Designing a minibinder against UPF0125 protein EV663_104171

The target is the UPF0125 protein EV663_104171 from Pseudomonadota, or possibly one domain of it. Its binding site spans several beta strands, the neighbouring loops and a short helix.

Target sequence: MIVSIAYAKPNMQVWKNIDIAEGSCVRDVILASGLLEQFPEIDLDENKVGIFGALAKLDKPVKEGDRVEIYRPIHPDAERLDQK

Starting sequence of the 68-residue minibinder: GPSPAEEARFRAAYKAIGDRILDLLQNGSTRAEVRELRRRFEDSRAELAAFPEGYDLLDQFIRRLERQ

This is the structural model for those sequences.
Amino acid sequence: MIVSIAYAKPNMQVWKNIDIAEGSCVRDVILASGLLEQFPEIDLDENKVGIFGALAKLDKPVKEGDRVEIYRPIHPDAERLDQK
Amino acid sequence: GPSPAEEARFRAAYKAIGDRILDLLQNGSTRAEVRELRRRFEDSRAELAAFPEGYDLLDQFIRRLERQ
């Protein structure tokens, strides 16, 4: 099945499709994406994840067409500064 | 906590903005299209602000489009 995954920070935004087995969960999509290797700052104990803006546990099953999202932490100064 | 109807409106708005971002990233965009997307994103602020992390994600992709 095809799902997608997105992660963004000021100077790097990645949105890509993942072909993954039916019955996969959010964790499986994240691990298959390679984003943990590409972005070493991602820590699944700290970064929230979700599907279409709904927070999800890592063991939540995904379905065809879901968009898995890894969110960066909201920092008070980042809201004011709008860095690139 | 939000009602089921409020959550559905948030999710519909969130998905619609994300779908438009992806369309413009994949198919190219004009400055006018990106300004309209930014305006639509800001018009949905009441719904989207319920989830600041998701709001930030969408905003970062819109900023990418604005820089192109």
């Amino acid at each position: 099945m095809i799902v997608s995954i997105a992660y963004a920070k000021p100077n790097m935004q990645v949105w890509k499709n993942i072909d993954i087995a039916e019955g996969s969960c959010v964790r499986d999509v994240i691990l298959a994406s390679g984003l943990l290797e590409q972005f070493p700052e991602i820590d699944l104990d700290e970064n929230k994840v979700g599907i279409f803006g709904a927070l999800a546990k890592l063991d939540k099953p995904v379905k065809e067409g879901d968009r898995v999202e890894i969110y960066r932490p909201i920092h008070p100064d980042a809201e004011r500064l709008d860095q690139k | 906590g939000p009602s089921p109807a409020e959550e559905a409106r948030f999710r519909a708005a969130y998905k619609a903005i994300g779908d438009r971002i992806l369309d413009l990233l994949q198919n190219g965009s004009t400055r006018a299209e990106v300004r309209e997307l930014r305006r639509r994103f800001e018009d949905s602020r009441a719904e989207l602000a319920a989830f600041p992390e998701g709001y930030d994600l969408l905003d970062q992709f819109i900023r990418r489009l604005e820089r192109q």

The site mixes small residues such as Ala8 and Gly53 with the aromatic rings of Trp15, Phe52 and Tyr71 and the charges of Lys48, Arg67, Glu69 and Arg72. The binder meets it with helix 1, helix 3 and the loop leading into helix 3. All structures and binding effects here come from computation rather than measurement. Each trial makes substitutions in the current lead, the best binder so far, and is compared with it.

Trial 1 changes Glu53 to Tyr, near the start of helix 3, and outperforms the starting design in silico. The glutamate lies against target Lys48, Tyr71 and Ile74 and forms a salt bridge with the lysine. Tyrosine keeps those neighbours without the salt bridge, while binder Phe10 and Phe51 lose some contact. A broad ring probably suits this largely hydrophobic patch better than a charge does. Tyr53 is carried forward.

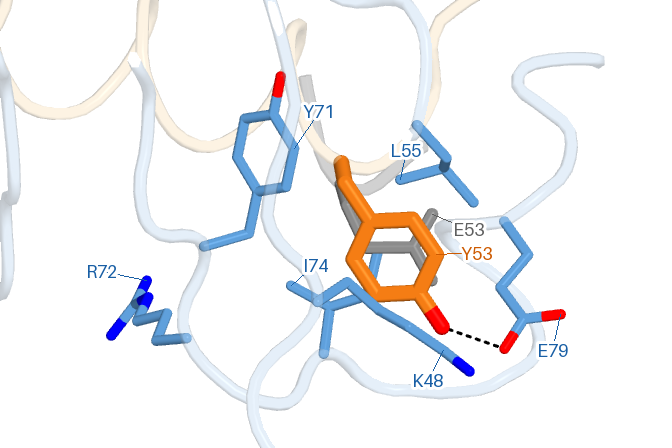
Glu53 to Tyr, with the old side chain in gray, the new one in orange, and target residues including Lys48, Tyr71 and Ile74 in blue. Each close-up shows one of several predicted models, with close polar atoms joined by dashes; only those that persist from model to model count as bonds in the text.

Trial 2 combines Pro52 to Arg, Tyr53 to His and Phe61 to His, all in helix 3, for a predicted loss. Arg52 gains a salt bridge and a backbone hydrogen bond with target Glu79, and His53 keeps the tyrosine's neighbours while adding target Leu55. His61 hydrogen bonds to the backbone of target Tyr7 but gives up the phenylalanine's packing against Ala6, Tyr7 and Ala8. The new polar contacts may not repay the lost hydrophobic cover, though no single substitution can be blamed.

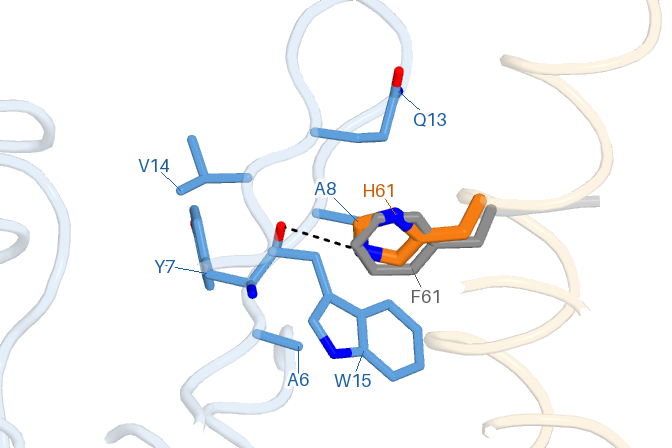
Phe61 to His beside target Ala6, Tyr7, Ala8 and Trp15.

In trial 3, Leu57 to Thr underperforms in silico. From helix 3, the leucine reaches across the target's strands to Ala6, Tyr7, Ala8, Glu69 and Tyr71. The shorter, more polar threonine reaches only Tyr71, which probably leaves the centre of the interface underfilled.

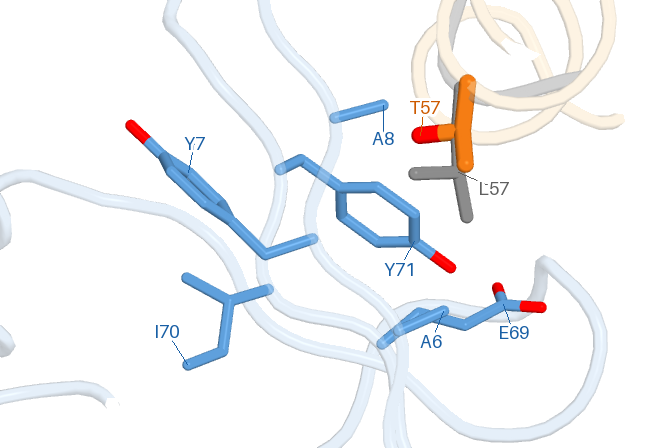
Leu57 to Thr with target Tyr7, Ala8, Glu69 and Tyr71.

Trial 4 changes Leu57 to Arg, and the predicted loss is large. The binder cannot be placed reliably on the target, so there are no new contacts to compare. A long, charged side chain presumably fits poorly in the space leucine fills, even with target Glu69 nearby.

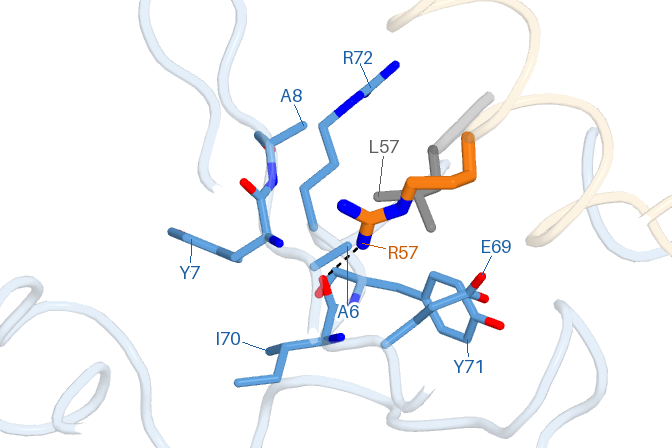
Leu57 to Arg with target Ala8, Glu69, Tyr71 and Arg72.

Trial 5 pairs Ala49 to His, in helix 2, with Phe61 to Trp, and underperforms the current lead in silico. His49 meets target Asp82, where alanine only grazes Leu81. Trp61 stays against target Ala8, Gln13, Val14 and Trp15 but leaves Ala6 and Tyr7. Contacts shift elsewhere too, and binder Asp19 loses its salt bridge to target Arg67. The larger ring may alter how the binder sits, but its effect cannot be separated from the histidine's.

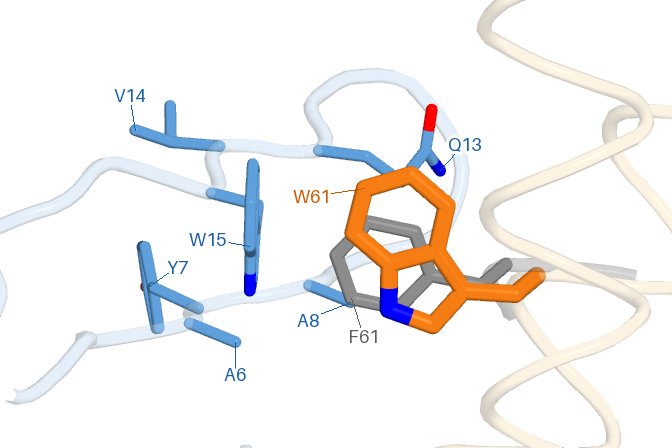
Phe61 to Trp beside target Ala8, Gln13, Val14 and Trp15.

Trial 6 makes Asp56 to Glu and Phe61 to His, both in helix 3, and brings a large predicted loss. Glu56 preserves the salt bridge with target Arg72 but no longer packs against that residue or Ile74. His61 again trades hydrophobic contact for a hydrogen bond to the backbone of target Tyr7. Thinner packing at both positions is a plausible cause.

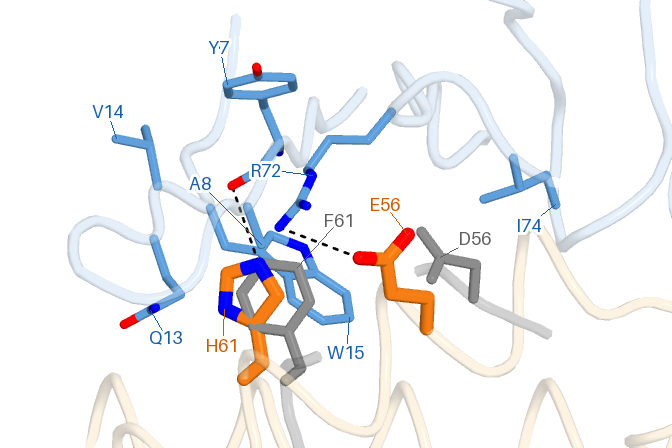
Phe61 to His and Asp56 to Glu with target Tyr7, Trp15, Arg72 and Ile74.

Trial 7 changes Phe10 to Tyr and Leu22 to Tyr in helix 1, giving a predicted gain. Position 10 has no lasting contact with the target before or after. Tyr22 rests against target Trp15, as the leucine does. An aromatic ring may be a better partner for the tryptophan, but the contacts alone do not explain the gain or assign it to either change. Both substitutions join the current lead.

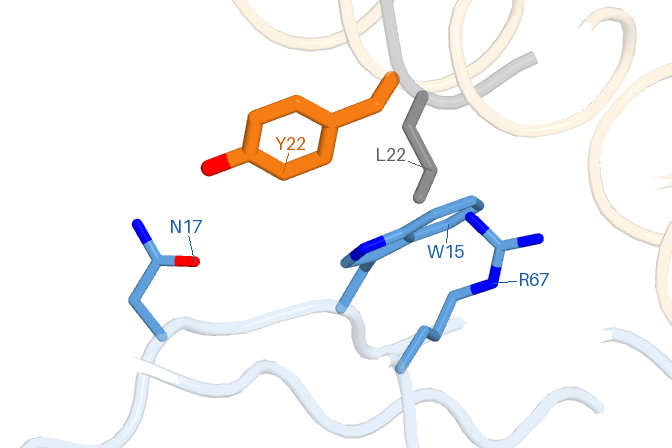
Leu22 to Tyr near target Trp15, Asn17 and Arg67.

In trial 8, Asp56 to Ala, Asp59 to Glu and Gln60 to Ile, all in helix 3, together outperform the current lead in silico. Ala56 gives up the salt bridge to target Arg72 and only brushes Ile74, while position 59 stays clear of the target. Gln60 lies against target Ala8 and Arg72, whereas Ile60 covers Ala8, Lys9 and Gln13. Elsewhere, binder Arg11 gains a hydrogen bond to the backbone of target Ile51, and binder Leu57 leaves target Ala6. Hydrophobic packing at position 60 may outweigh the lost charge pair, although the trial does not isolate it. All three substitutions are kept.

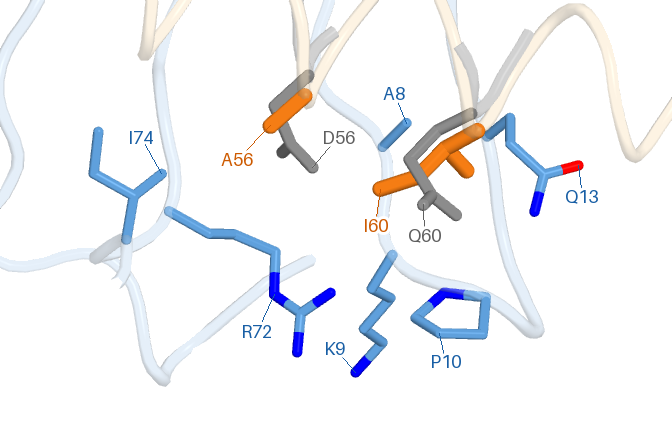
Gln60 to Ile and Asp56 to Ala with target Ala8, Lys9, Gln13 and Arg72.

Trial 9 combines Ala50 to Gln, Ala56 to Glu and Ile60 to Gln, and the result is a predicted loss. In helix 2, Gln50 loses the alanine's faint contact with target Leu81. Glu56 restores the salt bridge to target Arg72, and Gln60 keeps target Ala8 and Lys9 while exchanging Gln13 for Pro10. The restored charge pair apparently cannot offset the other changes, among them a polar side chain at position 60.

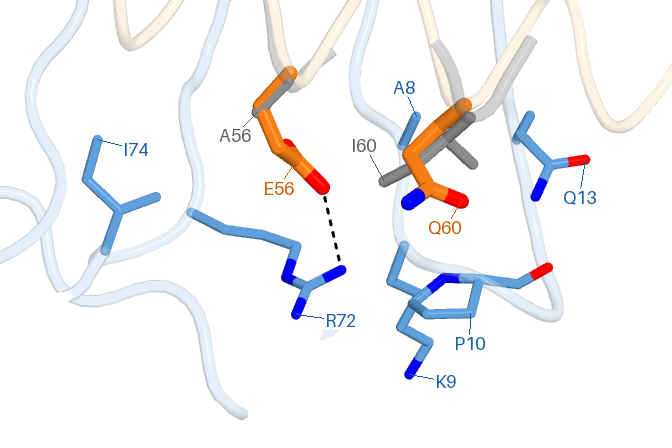
Ile60 to Gln and Ala56 to Glu with target Ala8, Pro10, Gln13 and Arg72.

Trial 10 makes Ala50 to Gln, Phe51 to Tyr and Ala56 to Glu, and underperforms in silico. Gln50 again has no stable partner, and Glu56 again pairs with target Arg72. In the binder's loop, Tyr51 sits on target Gly53 just as phenylalanine does. The contacts do not reveal the cause, but with Ile60 still present, this loss must arise outside position 60.

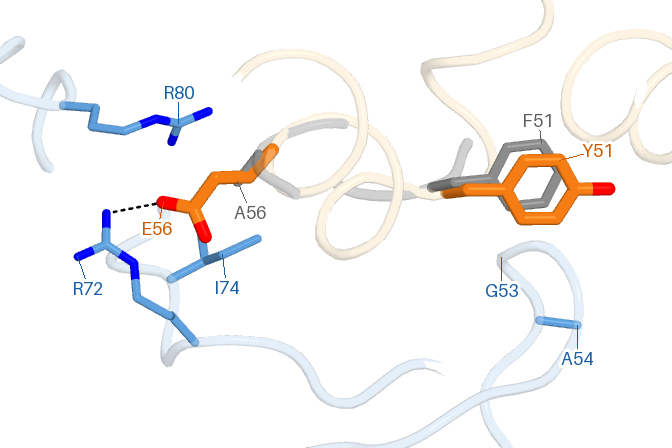
Phe51 to Tyr and Ala56 to Glu with target Gly53, Ala54, Arg72 and Ile74.

Trial 11, Pro52 to Val with Ile60 to Gln, yields a predicted loss. The proline at the start of helix 3 leans on target Ile74, while valine meets Asp82 instead. Gln60 touches target Ala8 and Pro10 but loses Lys9 and Gln13, and binder Arg11 loses its backbone hydrogen bond to the target. This fits a preference for isoleucine at position 60, though removing the proline could also contribute.

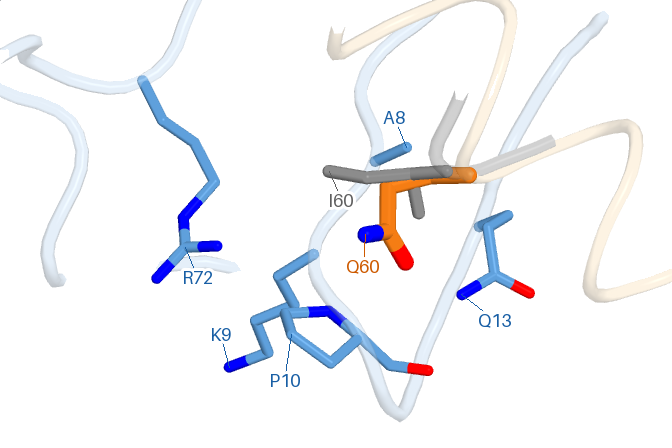
Ile60 to Gln beside target Ala8, Lys9, Pro10 and Gln13.

In trial 12, Tyr14 to Phe underperforms in silico by a wide margin. The ring, on helix 1, still lies against target Phe52, Gly53 and Glu69, but without the hydroxyl it cannot hydrogen bond to Glu69. The bond from binder Arg11 to target Ile51 also disappears. Since the substitution removes only the hydroxyl, the bond to Glu69 appears important, perhaps because a carboxylate covered by the binder needs a polar partner.

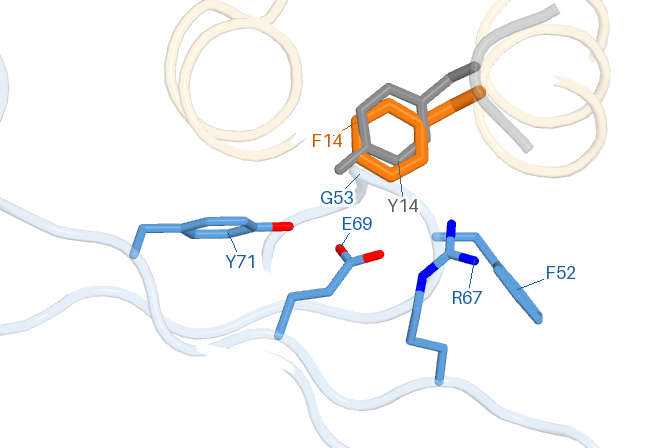
Tyr14 to Phe with target Phe52, Gly53 and Glu69.

Trial 13 changes Pro52 to Ile and Arg64 to Gln in helix 3, for a predicted loss. Ile52 keeps the proline's contact with target Ile74. Gln64 still touches target Gln13 but lacks the arginine's hydrogen bond to that residue's backbone. Either the missing bond or the loss of proline's rigidity could account for the result.

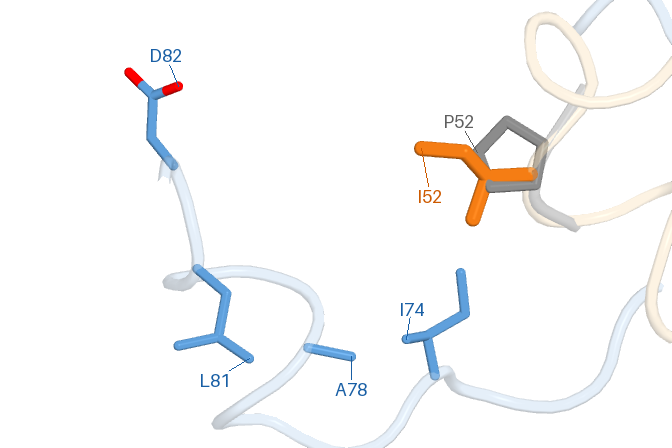
Pro52 to Ile near target Ile74, Ala78, Leu81 and Asp82.

Trial 14 changes Phe51 to Leu and produces a large predicted loss. Both side chains reach from the loop to target Gly53, and the only contact lost is the hydrogen bond from binder Arg11 to target Ile51, so the contacts say little about the size of the effect. Glycine leaves its backbone exposed, and a flat ring may cover that surface better than branched leucine can.

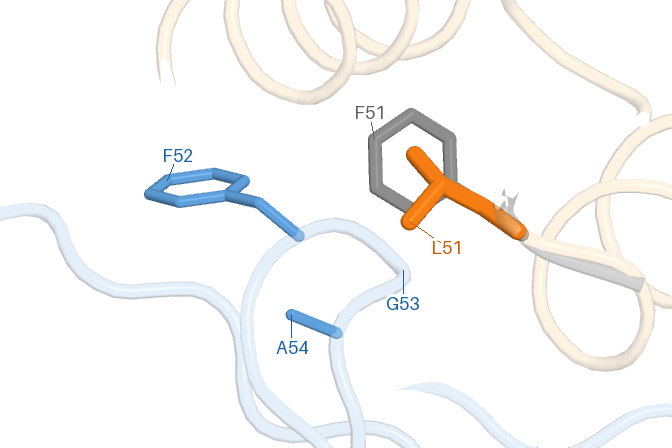
Phe51 to Leu beside target Phe52, Gly53 and Ala54.

Trial 15 combines Tyr53 to Phe, Leu57 to Val and Phe61 to Ile, and greatly underperforms in silico. In the current lead, Tyr53 also touches target Leu55 and hydrogen bonds to Glu79; phenylalanine keeps the packing but not the bond. Val57 retains only target Tyr71, much as threonine does, and Ile61 loses target Ala6 and Val14. The causes are entangled, but hydrophobic character alone seems insufficient along helix 3 without the size and shape to span the strands.

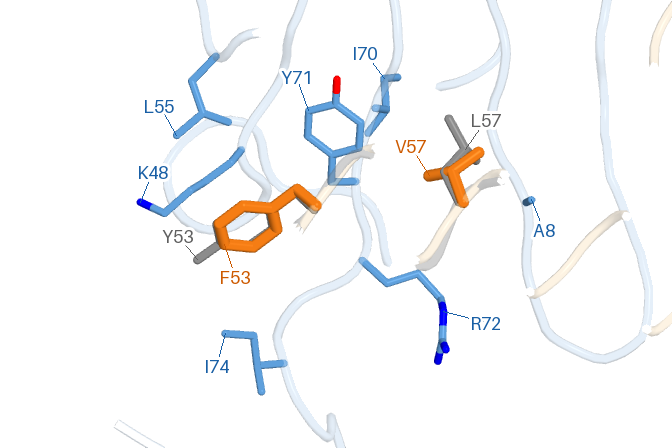
Tyr53 to Phe and Leu57 to Val with target Ala8, Lys48, Leu55, Tyr71 and Ile74.

In trial 16, Tyr14 to Met and Ile60 to Ala give a large predicted loss. Met14 stays against target Phe52 and Gly53, and its backbone hydrogen bonds to target Arg67, but all contact with Glu69 is gone. Ala60 only just reaches target Ala8, and binder Asp19 loses its salt bridge to target Arg67. The result agrees with a need for the Tyr14 hydroxyl, and reduced packing at position 60 may add to the cost.

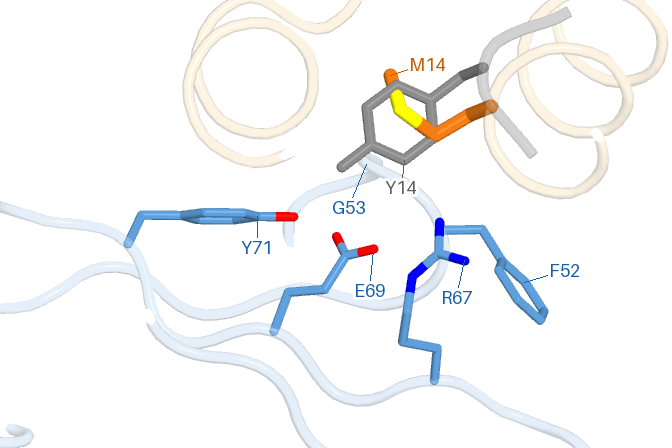
Tyr14 to Met with target Phe52, Gly53, Arg67 and Glu69.

Trial 17 changes Lys15 to Arg in helix 1 and roughly matches the current lead in silico. Either long, positive side chain can lie against target Phe52. The hydrogen bond from binder Arg11 to target Ile51 is lost here at no evident cost, which suggests that it does not explain the large losses in trials 12 and 14. Lys15 stays.

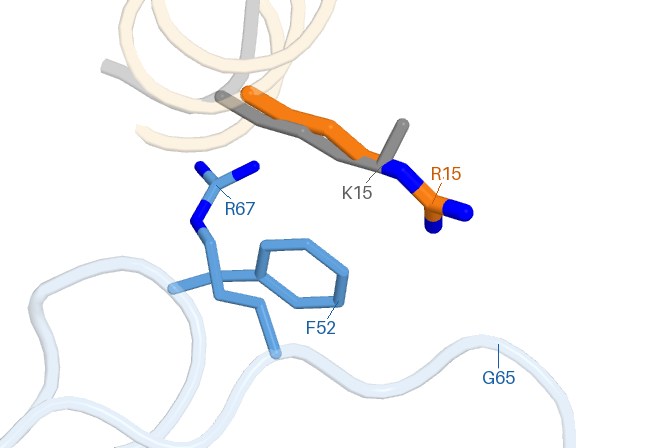
Lys15 to Arg near target Phe52, Gly65 and Arg67.

The best design overall is the one from trial 8, which far outperforms the starting design in silico and has a confidently predicted interface. It carries Phe10 to Tyr, Leu22 to Tyr, Glu53 to Tyr, Asp56 to Ala, Asp59 to Glu and Gln60 to Ile.

Final sequence: GPSPAEEARYRAAYKAIGDRIYDLLQNGSTRAEVRELRRRFEDSRAELAAFPYGYALLEIFIRRLERQ

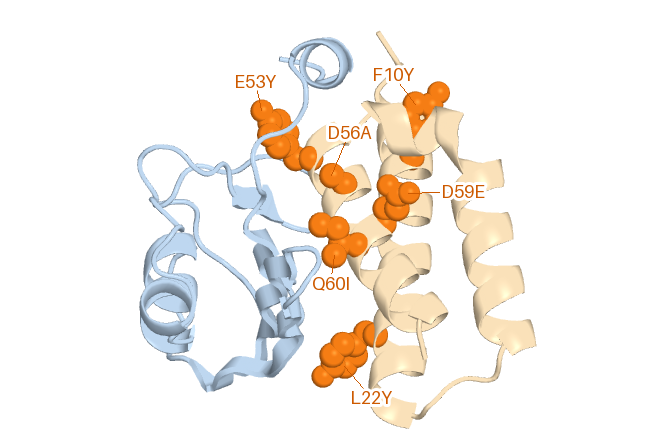
The whole final complex, with the target in pale blue, the binder in pale orange, and side chains that differ from the start as orange spheres.

For this target, the predictions favor a well-fitted hydrophobic face with a precisely placed hydrogen bond. The clearest evidence, from single substitutions, supports tyrosine at binder position 14 to bond with target Glu69, phenylalanine at 51 over target Gly53, tyrosine at 53 against target Lys48, Tyr71 and Ile74, and leucine at 57 across the strands. Combined substitutions give softer support to binder Ile60 and Phe61 around target Ala8 and Gln13, binder Tyr22 beside target Trp15, and the retention of binder Pro52 and Arg64. Position 15 accepts lysine or arginine.

The predictions disfavor removing the hydroxyl at position 14, replacing the ring at 51 with leucine, and putting a shorter or charged residue at 57. Every combination that replaces Phe61 or Ile60 also loses ground. Salt bridges to target Lys48 and Arg72 appear dispensable, so the predictions give no reason to preserve them at the expense of close hydrophobic packing.